The starting design was a 112-residue nanobody (VHH) set against the strands and adjoining loops of its target, a heavy-metal-associated domain-containing protein from Eubacteriales. It made contact mostly through CDR2 and its framework.

Target sequence: MRVFMSKQYLLEGLCCEKCAAKIEKGINQLGGVQKAAVDPETTILSIDFKPDATADSLFEEIKKIVETNDPDVVIKNGVA

Starting nanobody: EVQLVESGGGLVQAGGSLRLSCVASGISISGNLMAWYRQPPGNERDWVATIRNAKTGYADSVKGRFTVSRDNAKNTLYLQMNSLEPEDTATYYCWDQRYNIWGQGTLVTVSS

Predicted complex (target, then binder):
């Protein structure tokens, strides 16, 4: 049984449902991502990662997808 | 005057609980996207929790331990913090996205 890692991020400044959809689509195409969803009402990005991927190893690619689709958005990951 | 004022911080032992309050004045928080952030000593301010209406989101480091809520009648945002760890030591800030305003912060110190 595989255990998926799930993590939430805040997309500060996200104000556009179309931008949210583009970000969601782009992240869902990324290797190592099982499923991603962006909720435009809360600006929360939720990602389930594949078992052989880590959130830290993919963070720069995720950030690039976010910034490409909405350059005014700042992604926050709640560093522990 | 528009402001957010946090309270409820203090010194607590590891494993303990605290409830933070953020009272808004000059604005209504009903329907707004609001969040709690924290700034550990010597570090950048980090996202903790977000709420809008009944929807919430949490940073991994606090999920399952912290609960964000609001009372629209009291115009107040809350953060219930359970199972506190020394790593939760920080100044906690509330933020209202609609007006892009921050509170002054409330210090939480968690001792081992």
């Amino acid at each position: 049984m595989r255990v998926f890692m799930s993590k939430q991020y805040l997309l500060e400044g996200l104000c556009c449902e179309k931008c949210a959809a583009k970000i969601e689509k782009g992240i869902n195409q990324l290797g190592g991502v099982q499923k991603a969803a962006v909720d435009p009402e809360t600006t929360i990005l939720s990602i389930d990662f594949k078992p052989d991927a880590t959130a830290d190893s993919l963070f720069e690619e995720i950030k690039k997808i976010v910034e490409t689709n909405d350059p005014d958005v700042v992604i926050k990951n709640g560093v522990a | 005057e528009v402001q957010l004022v946090e309270s409820g911080g203090g010194l607590v032992q590891a494993g303990g609980s605290l409830r933070l309050s953020c009272v808004a004045s000059g604005i209504s928080i009903s329907g707004n996207l609001m969040a709690w952030y924290r700034q550990p000593p010597g570090n950048e301010r980090d996202w903790v929790a977000t709420i809008r209406n009944a929807k919430t989101g949490y940073a991994d480091s606090v999920k399952g331990r912290f609960t964000v809520s609001r009372d629209n009648a009291k115009n107040t945002l809350y953060l219930q913090m359970n199972s506190l760890e020394p790593e939760d030591t920080a100044t906690y800030y509330c933020w209202d996205q609609r007006y892009n305003i921050w509170g002054q912060g409330t210090l939480v110190t968690v001792s081992s």

Residues are numbered sequentially along each chain, not by an antibody scheme. The binder's framework Trp47 lay across target Gln8, Tyr9 and Leu10, while its Tyr37 hydrogen-bonded to target Glu12. From CDR2, Thr50 rested against target Leu10 and Ile44, and Arg52 and Lys55 faced an acidic patch formed by target Asp39 and Glu41.

Each candidate was made from the best design so far, called the parent, and compared with it. Every structure described here, and every gain, loss or tie, was computed rather than measured.

## Candidate 1: L33I and K55R

With L33I in CDR1 and K55R in CDR2, predicted binding was reduced. In the parent, Leu33 touched target Thr42, and Lys55 formed salt bridges with target Asp39 and Glu41. Both edits were conservative, yet the candidate had no reliable placement on the target, leaving no new contacts to show which edit mattered.

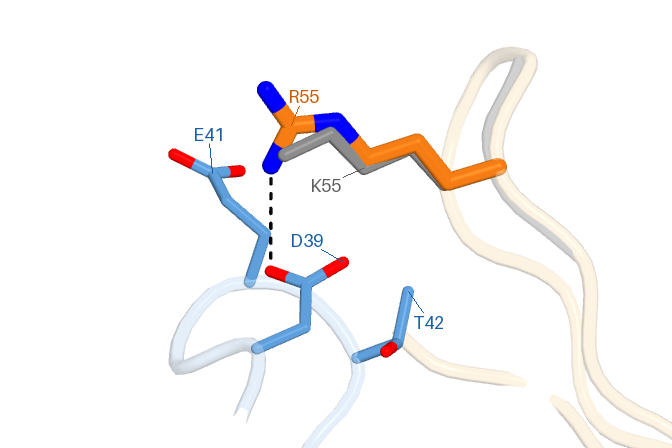
K55R beside target Asp39, Glu41 and Thr42, with the old side chain in gray, the new one in orange and target residues in blue. Throughout, dashed lines are the polar contacts of just the one model drawn; the description keeps to bonds found in a majority of the models.

## Candidate 2: L33W

L33W alone made the nanobody less likely to bind, by the model. The leucine that had rested on target Thr42 became a much larger, rigid indole, and no convincing binding arrangement emerged. The space beside that target loop may not accommodate so much bulk.

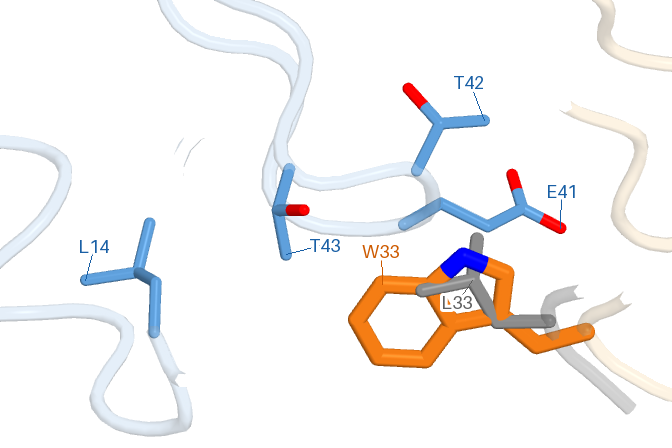
L33W with target Leu14, Glu41, Thr42 and Thr43.

## Candidate 3: L33V, Y58R and A59D

Combining L33V with the CDR2 edits Y58R and A59D greatly reduced predicted binding. Besides the contact between binder Leu33 and target Thr42, the parent had a hydrogen bond from its Tyr58 backbone to target Gln8, and its Ala59 grazed target Gly78. The candidate could not be placed with confidence. Two new charges near uncharged target residues may have been costly, as may the shorter side chain at position 33.

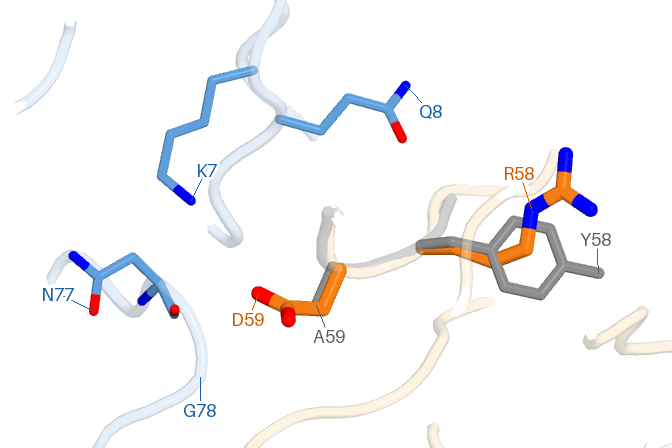
A59D and Y58R near target Lys7, Gln8, Asn77 and Gly78.

## Candidate 4: T50V

T50V, in CDR2, greatly improved predicted binding, and this candidate became the parent. Valine sat against target Leu10 and Ile44, just as threonine had. The two side chains have nearly the same shape, but valine carries a methyl in place of the hydroxyl. Burying a hydroxyl without a hydrogen-bond partner costs energy, so removing it from this hydrophobic patch plausibly explains the gain.

The binder's framework also engaged the end of the target chain. Its Arg38 and Asp46 gained hydrogen bonds to the backbones of target Ala80 and Val79, respectively, and its Pro40 met target Ala80.

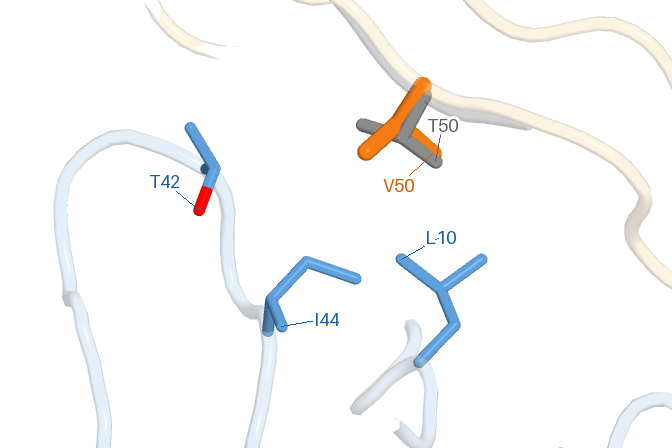
T50V with target Leu10, Thr42 and Ile44.

## Candidate 5: K55R

On its own, K55R left predicted binding essentially unchanged and was not kept. Like lysine, arginine formed salt bridges with target Asp39 and Glu41 and lay against Glu41 and Thr42, suggesting that either positive side chain could serve. Binder Arg38 lost its hydrogen bond to target Ala80 at no evident cost.

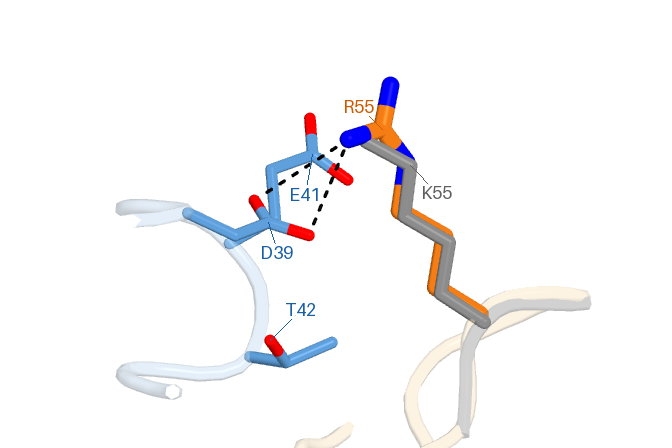
K55R with target Asp39, Glu41 and Thr42.

## Candidate 6: L33E and G57F

The candidate carrying L33E and G57F was far less likely to bind, by the model. In the parent, Leu33 contacted target Thr42, while Gly57 in CDR2 only brushed target Gln8 and Ile44. No dependable pose remained after the edits. A phenyl ring may have crowded the interface, or the glutamate may have been repelled by the acidic target residues nearby.

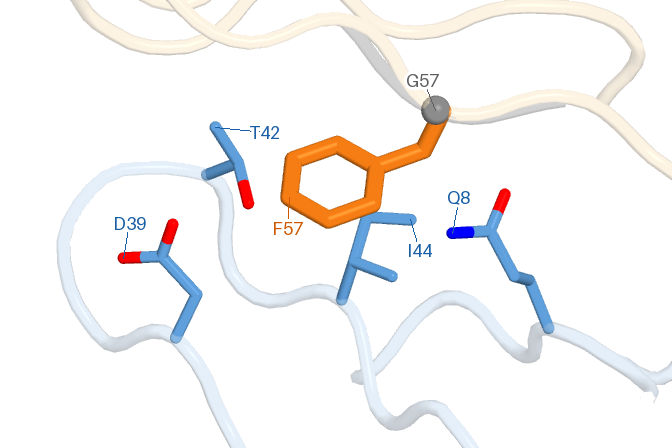
G57F laid onto the parent's pose, with target Gln8, Asp39, Thr42 and Ile44.

## Candidate 7: G57S and A59G

Predicted binding was improved by the CDR2 pair G57S and A59G, and both were carried forward. Ser57 settled against target Ile44, which glycine had scarcely reached. Ala59 had pressed on target Gly78, whereas Gly59 only skimmed target Val79.

The framework contacts shifted too. Binder Arg38 and Asp46 now lay against target Val79, and Asp46 also against target Asn77. Binder Arg38 and Pro40 released target Ala80, and binder Tyr37 lost its packing against target Glu12. Adding volume at position 57 and removing it at 59 may have seated the nanobody better, though neither edit was tested alone.

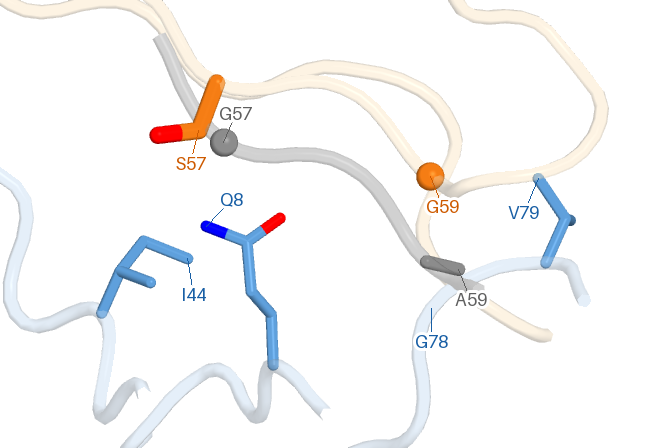
G57S and A59G with target Gln8, Ile44, Gly78 and Val79.

## Candidate 8: L33Q, S57E and W95V

Together, L33Q, S57E and W95V sharply reduced predicted binding. Each altered a contact from a different CDR: binder Leu33 with target Thr42 and Thr43, binder Ser57 with target Ile44, and binder Trp95 with target Glu12. The resulting complex was too uncertain to interpret. A charge facing isoleucine and the loss of a broad aromatic surface were both plausible liabilities.

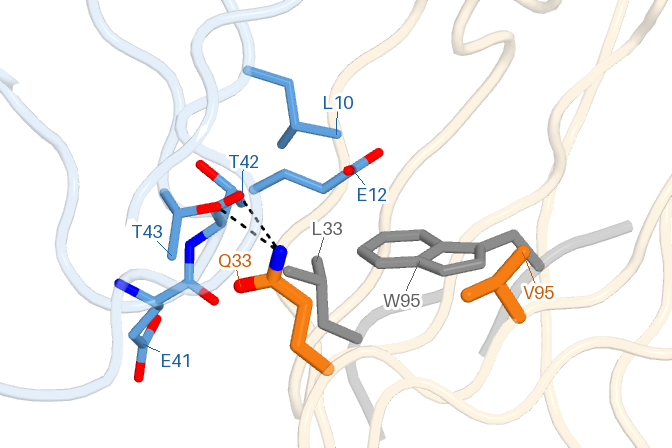
L33Q and W95V with target Leu10, Glu12, Glu41, Thr42 and Thr43.

## Candidate 9: V50L, N53Q and W95M

With V50L, N53Q and W95M, the model judged binding much less likely. The parent's Val50 had touched target Leu10, its Asn53 had hydrogen-bonded to target Glu41, and its Trp95 had leaned on target Glu12. The edits broadly preserved polarity but changed size and shape, and no reliable pose was found. Poor steric fit is a reasonable guess, although it cannot be assigned to one position.

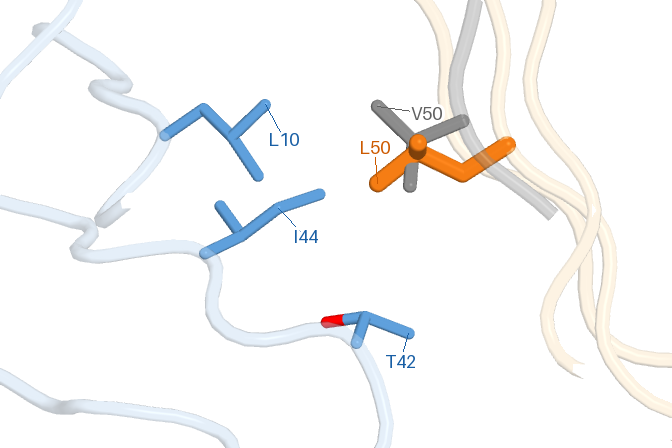
V50L with target Leu10, Thr42 and Ile44.

## Candidate 10: A54D, K55R and S57V

The CDR2 edits A54D, K55R and S57V improved predicted binding, making this the new parent. Binder position 54 had no stable target contact before or after. Arg55 kept lysine's salt bridge to target Asp39 and its packing against target Glu41 and Thr42. Val57 took over serine's contact with target Ile44.

Matching a nonpolar side chain to isoleucine is an appealing explanation, especially as K55R had been neutral in an earlier parent. Still, the gain can only be credited to the three edits together.

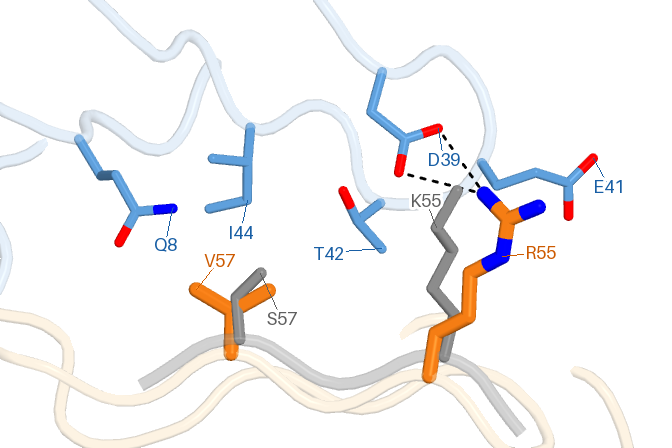
K55R and S57V with target Gln8, Asp39, Glu41, Thr42 and Ile44.

## Candidate 11: R52A, Y58L and G59A

After R52A, Y58L and G59A, predicted binding was about the same, so the parent stayed. Ala52 lost arginine's hydrogen bond to the backbone of target Glu41 but touched Glu41 and Thr42, and binder Arg55 gained a salt bridge to that glutamate. Leu58, like tyrosine, hardly met target Gln8.

Ala59 contacted target Gly78 and Val79. The binder's Asp60 and Val62 lost their hold on Val79, while its Ser61 gained a hydrogen bond to that residue's backbone. These gains and losses apparently balanced.

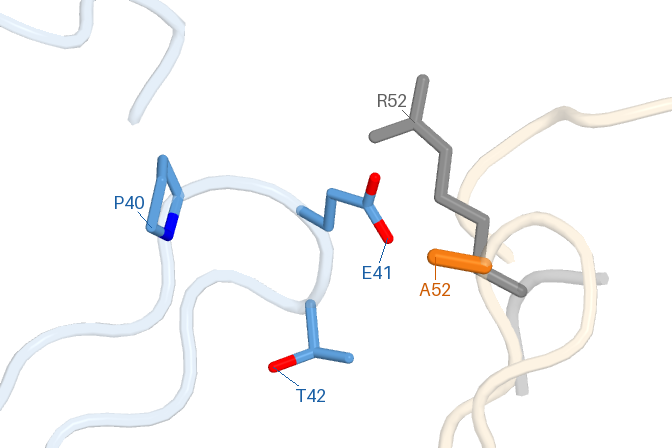
R52A with target Pro40, Glu41 and Thr42.

## Candidate 12: N53E

N53E made no appreciable difference to predicted binding and was not carried forward. In this parent, Asn53 of CDR2 no longer had a consistent target contact, and glutamate made none either. The added charge probably stayed in solvent.

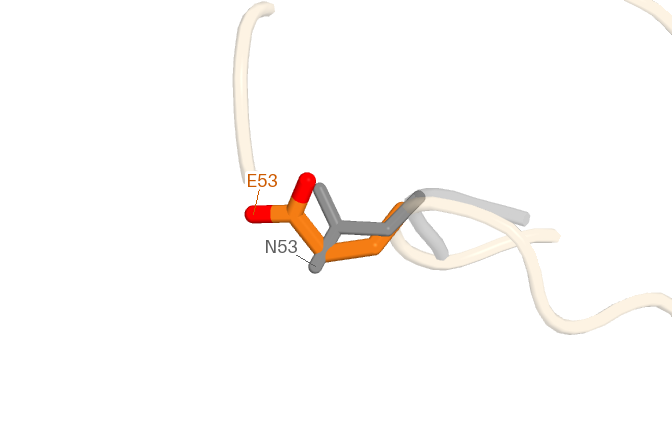
N53E, with no target residue close enough to be drawn.

## Candidate 13: N53E, T56S and G59A

When N53E was joined by T56S and G59A, predicted binding was reduced. Binder positions 53 and 56 made no lasting target contact in either form. Ala59 again met target Gly78 and Val79, with the same exchange of contacts around Val79 as in candidate 11. This time binder Asp46 also lost target Asn77, while binder Arg52 gained a salt bridge to target Glu41. The framework losses may have outweighed that new ion pair.

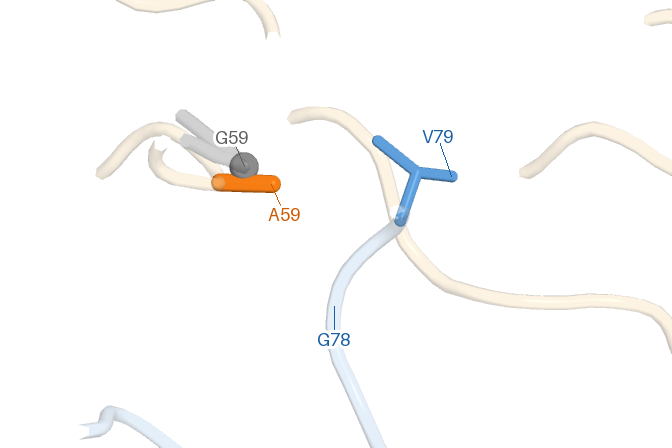
G59A with target Gly78 and Val79.

## Candidate 14: G59I

The single edit G59I left the nanobody less likely to bind, by the model. Where glycine had just grazed target Val79, isoleucine pressed on target Gly78. Binder Arg38 and Pro40 returned to target Ala80, but binder Arg38 and Asp46 lost their packing against target Val79, and Asp46 parted from target Asn77. This reversed much of the shift seen in candidate 7, suggesting that bulk at position 59 alters how the framework sits.

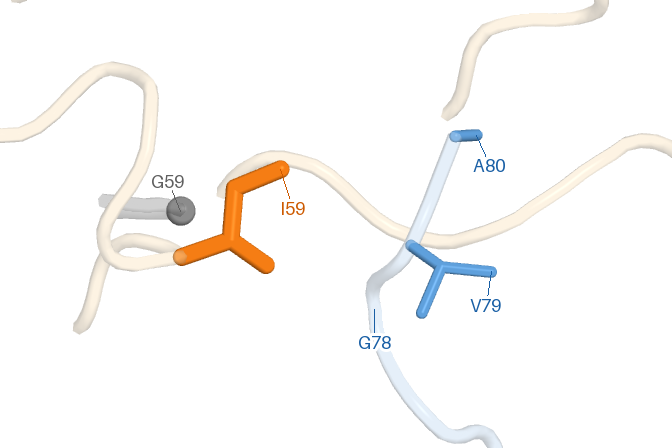
G59I with target Gly78, Val79 and Ala80.

## Candidate 15: L33F, V50M and Y58W

L33F, V50M and Y58W brought a large reduction in predicted binding. In the parent, Leu33 met target Thr42, Val50 met target Leu10, and Tyr58 lay at the edge of target Gln8. All three side chains grew, and the model could not settle on a complex. Overcrowding is a possible cause, but no new contacts were available to confirm it.

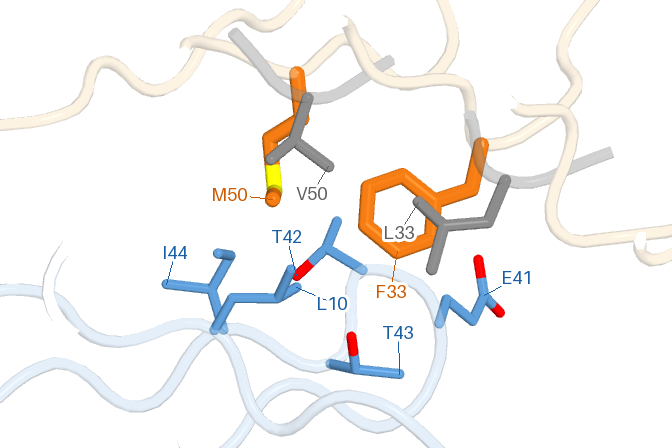
L33F and V50M with target Leu10, Glu41, Thr42, Thr43 and Ile44.

## Candidate 16: V57G, G59A and Y99N

The combination of V57G, G59A and Y99N reduced predicted binding. Gly57 only brushed target Gln8 and Ile44, giving up valine's packing against the latter, and Ala59 touched target Gly78. Position 99, in CDR3, had no regular contact either way.

Some contacts appeared, including a hydrogen bond from the binder's Tyr58 backbone to target Gln8. However, target Asn77 lost its hydrogen bonds with binder Trp47 and its contact with binder Asp46. Those losses, along with the missing valine, may account for the result.

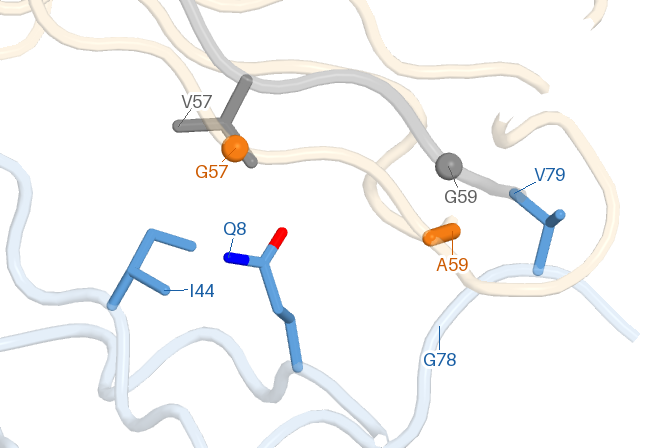
V57G and G59A with target Gln8, Ile44, Gly78 and Val79.

## Candidate 17: S28T and V50T

With S28T and V50T, the nanobody was far less likely to bind, by the model. Ser28 in CDR1 had no persistent target contact, whereas binder Val50 rested on target Leu10. The candidate had no trustworthy pose. Restoring the hydroxyl at position 50 was the likelier cause, since the opposite edit alone had produced a large predicted gain.

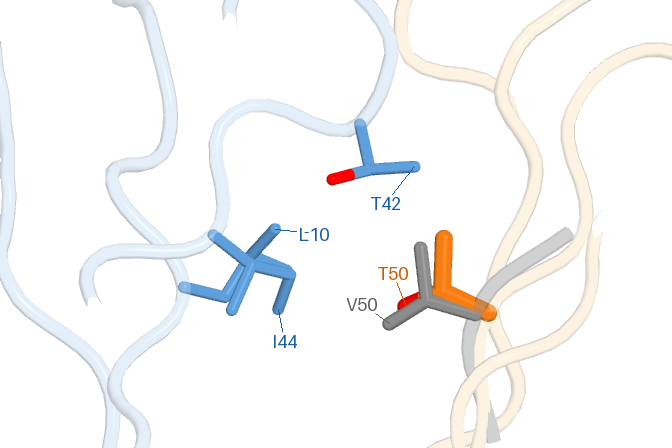
V50T laid onto the parent's pose, with target Leu10, Thr42 and Ile44.

## The final design

Candidate 10 was the best overall, differing from the start by T50V, A54D, K55R, G57V and A59G. Its predicted binding was greatly improved over the starting design, and its interface was modelled with confidence.

Final nanobody: EVQLVESGGGLVQAGGSLRLSCVASGISISGNLMAWYRQPPGNERDWVAVIRNDRTVYGDSVKGRFTVSRDNAKNTLYLQMNSLEPEDTATYYCWDQRYNIWGQGTLVTVSS

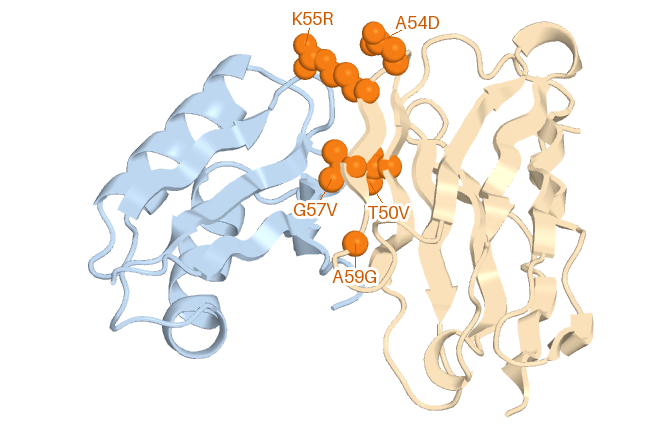
The whole final complex, with the target in pale blue, the binder in pale orange and side chains that differ from the start as orange spheres.

## What this target wants from a binder

The predictions favored compact nonpolar side chains against the target's hydrophobic strand residues: binder Val50 on target Leu10, and binder Val57 on target Ile44. The evidence was strongest at position 50, where valine was tested alone against threonine. Leucine or methionine there, and phenylalanine or glutamate at 57, appeared only in combinations with much poorer predicted binding.

The framework carried much of the modelled interface. Binder Trp47 spanned target Gln8 to Leu10, Ile44 and Lys76 to Gly78, and paired its backbone with target Asn77 and Val79. Binder Arg38, Asp46, Asp60 and Val62 gathered around the same valine. Glycine at binder position 59 seemed to suit this arrangement, since isoleucine was disfavored and no combination restoring alanine improved on its parent.

At the target's acidic Asp39 and Glu41, the predictions accepted either lysine or arginine at binder position 55, and tolerated a change at position 53. Binder Tyr37 and Trp95 met target Glu12, and binder Leu33 met target Thr42. Every candidate that replaced Leu33 or Trp95 fared worse, although only L33W was isolated. On balance, the predictions favored keeping those residues and avoiding a hydroxyl at position 50, bulk at 59, and edits that loosen the framework from target Asn77 and Val79.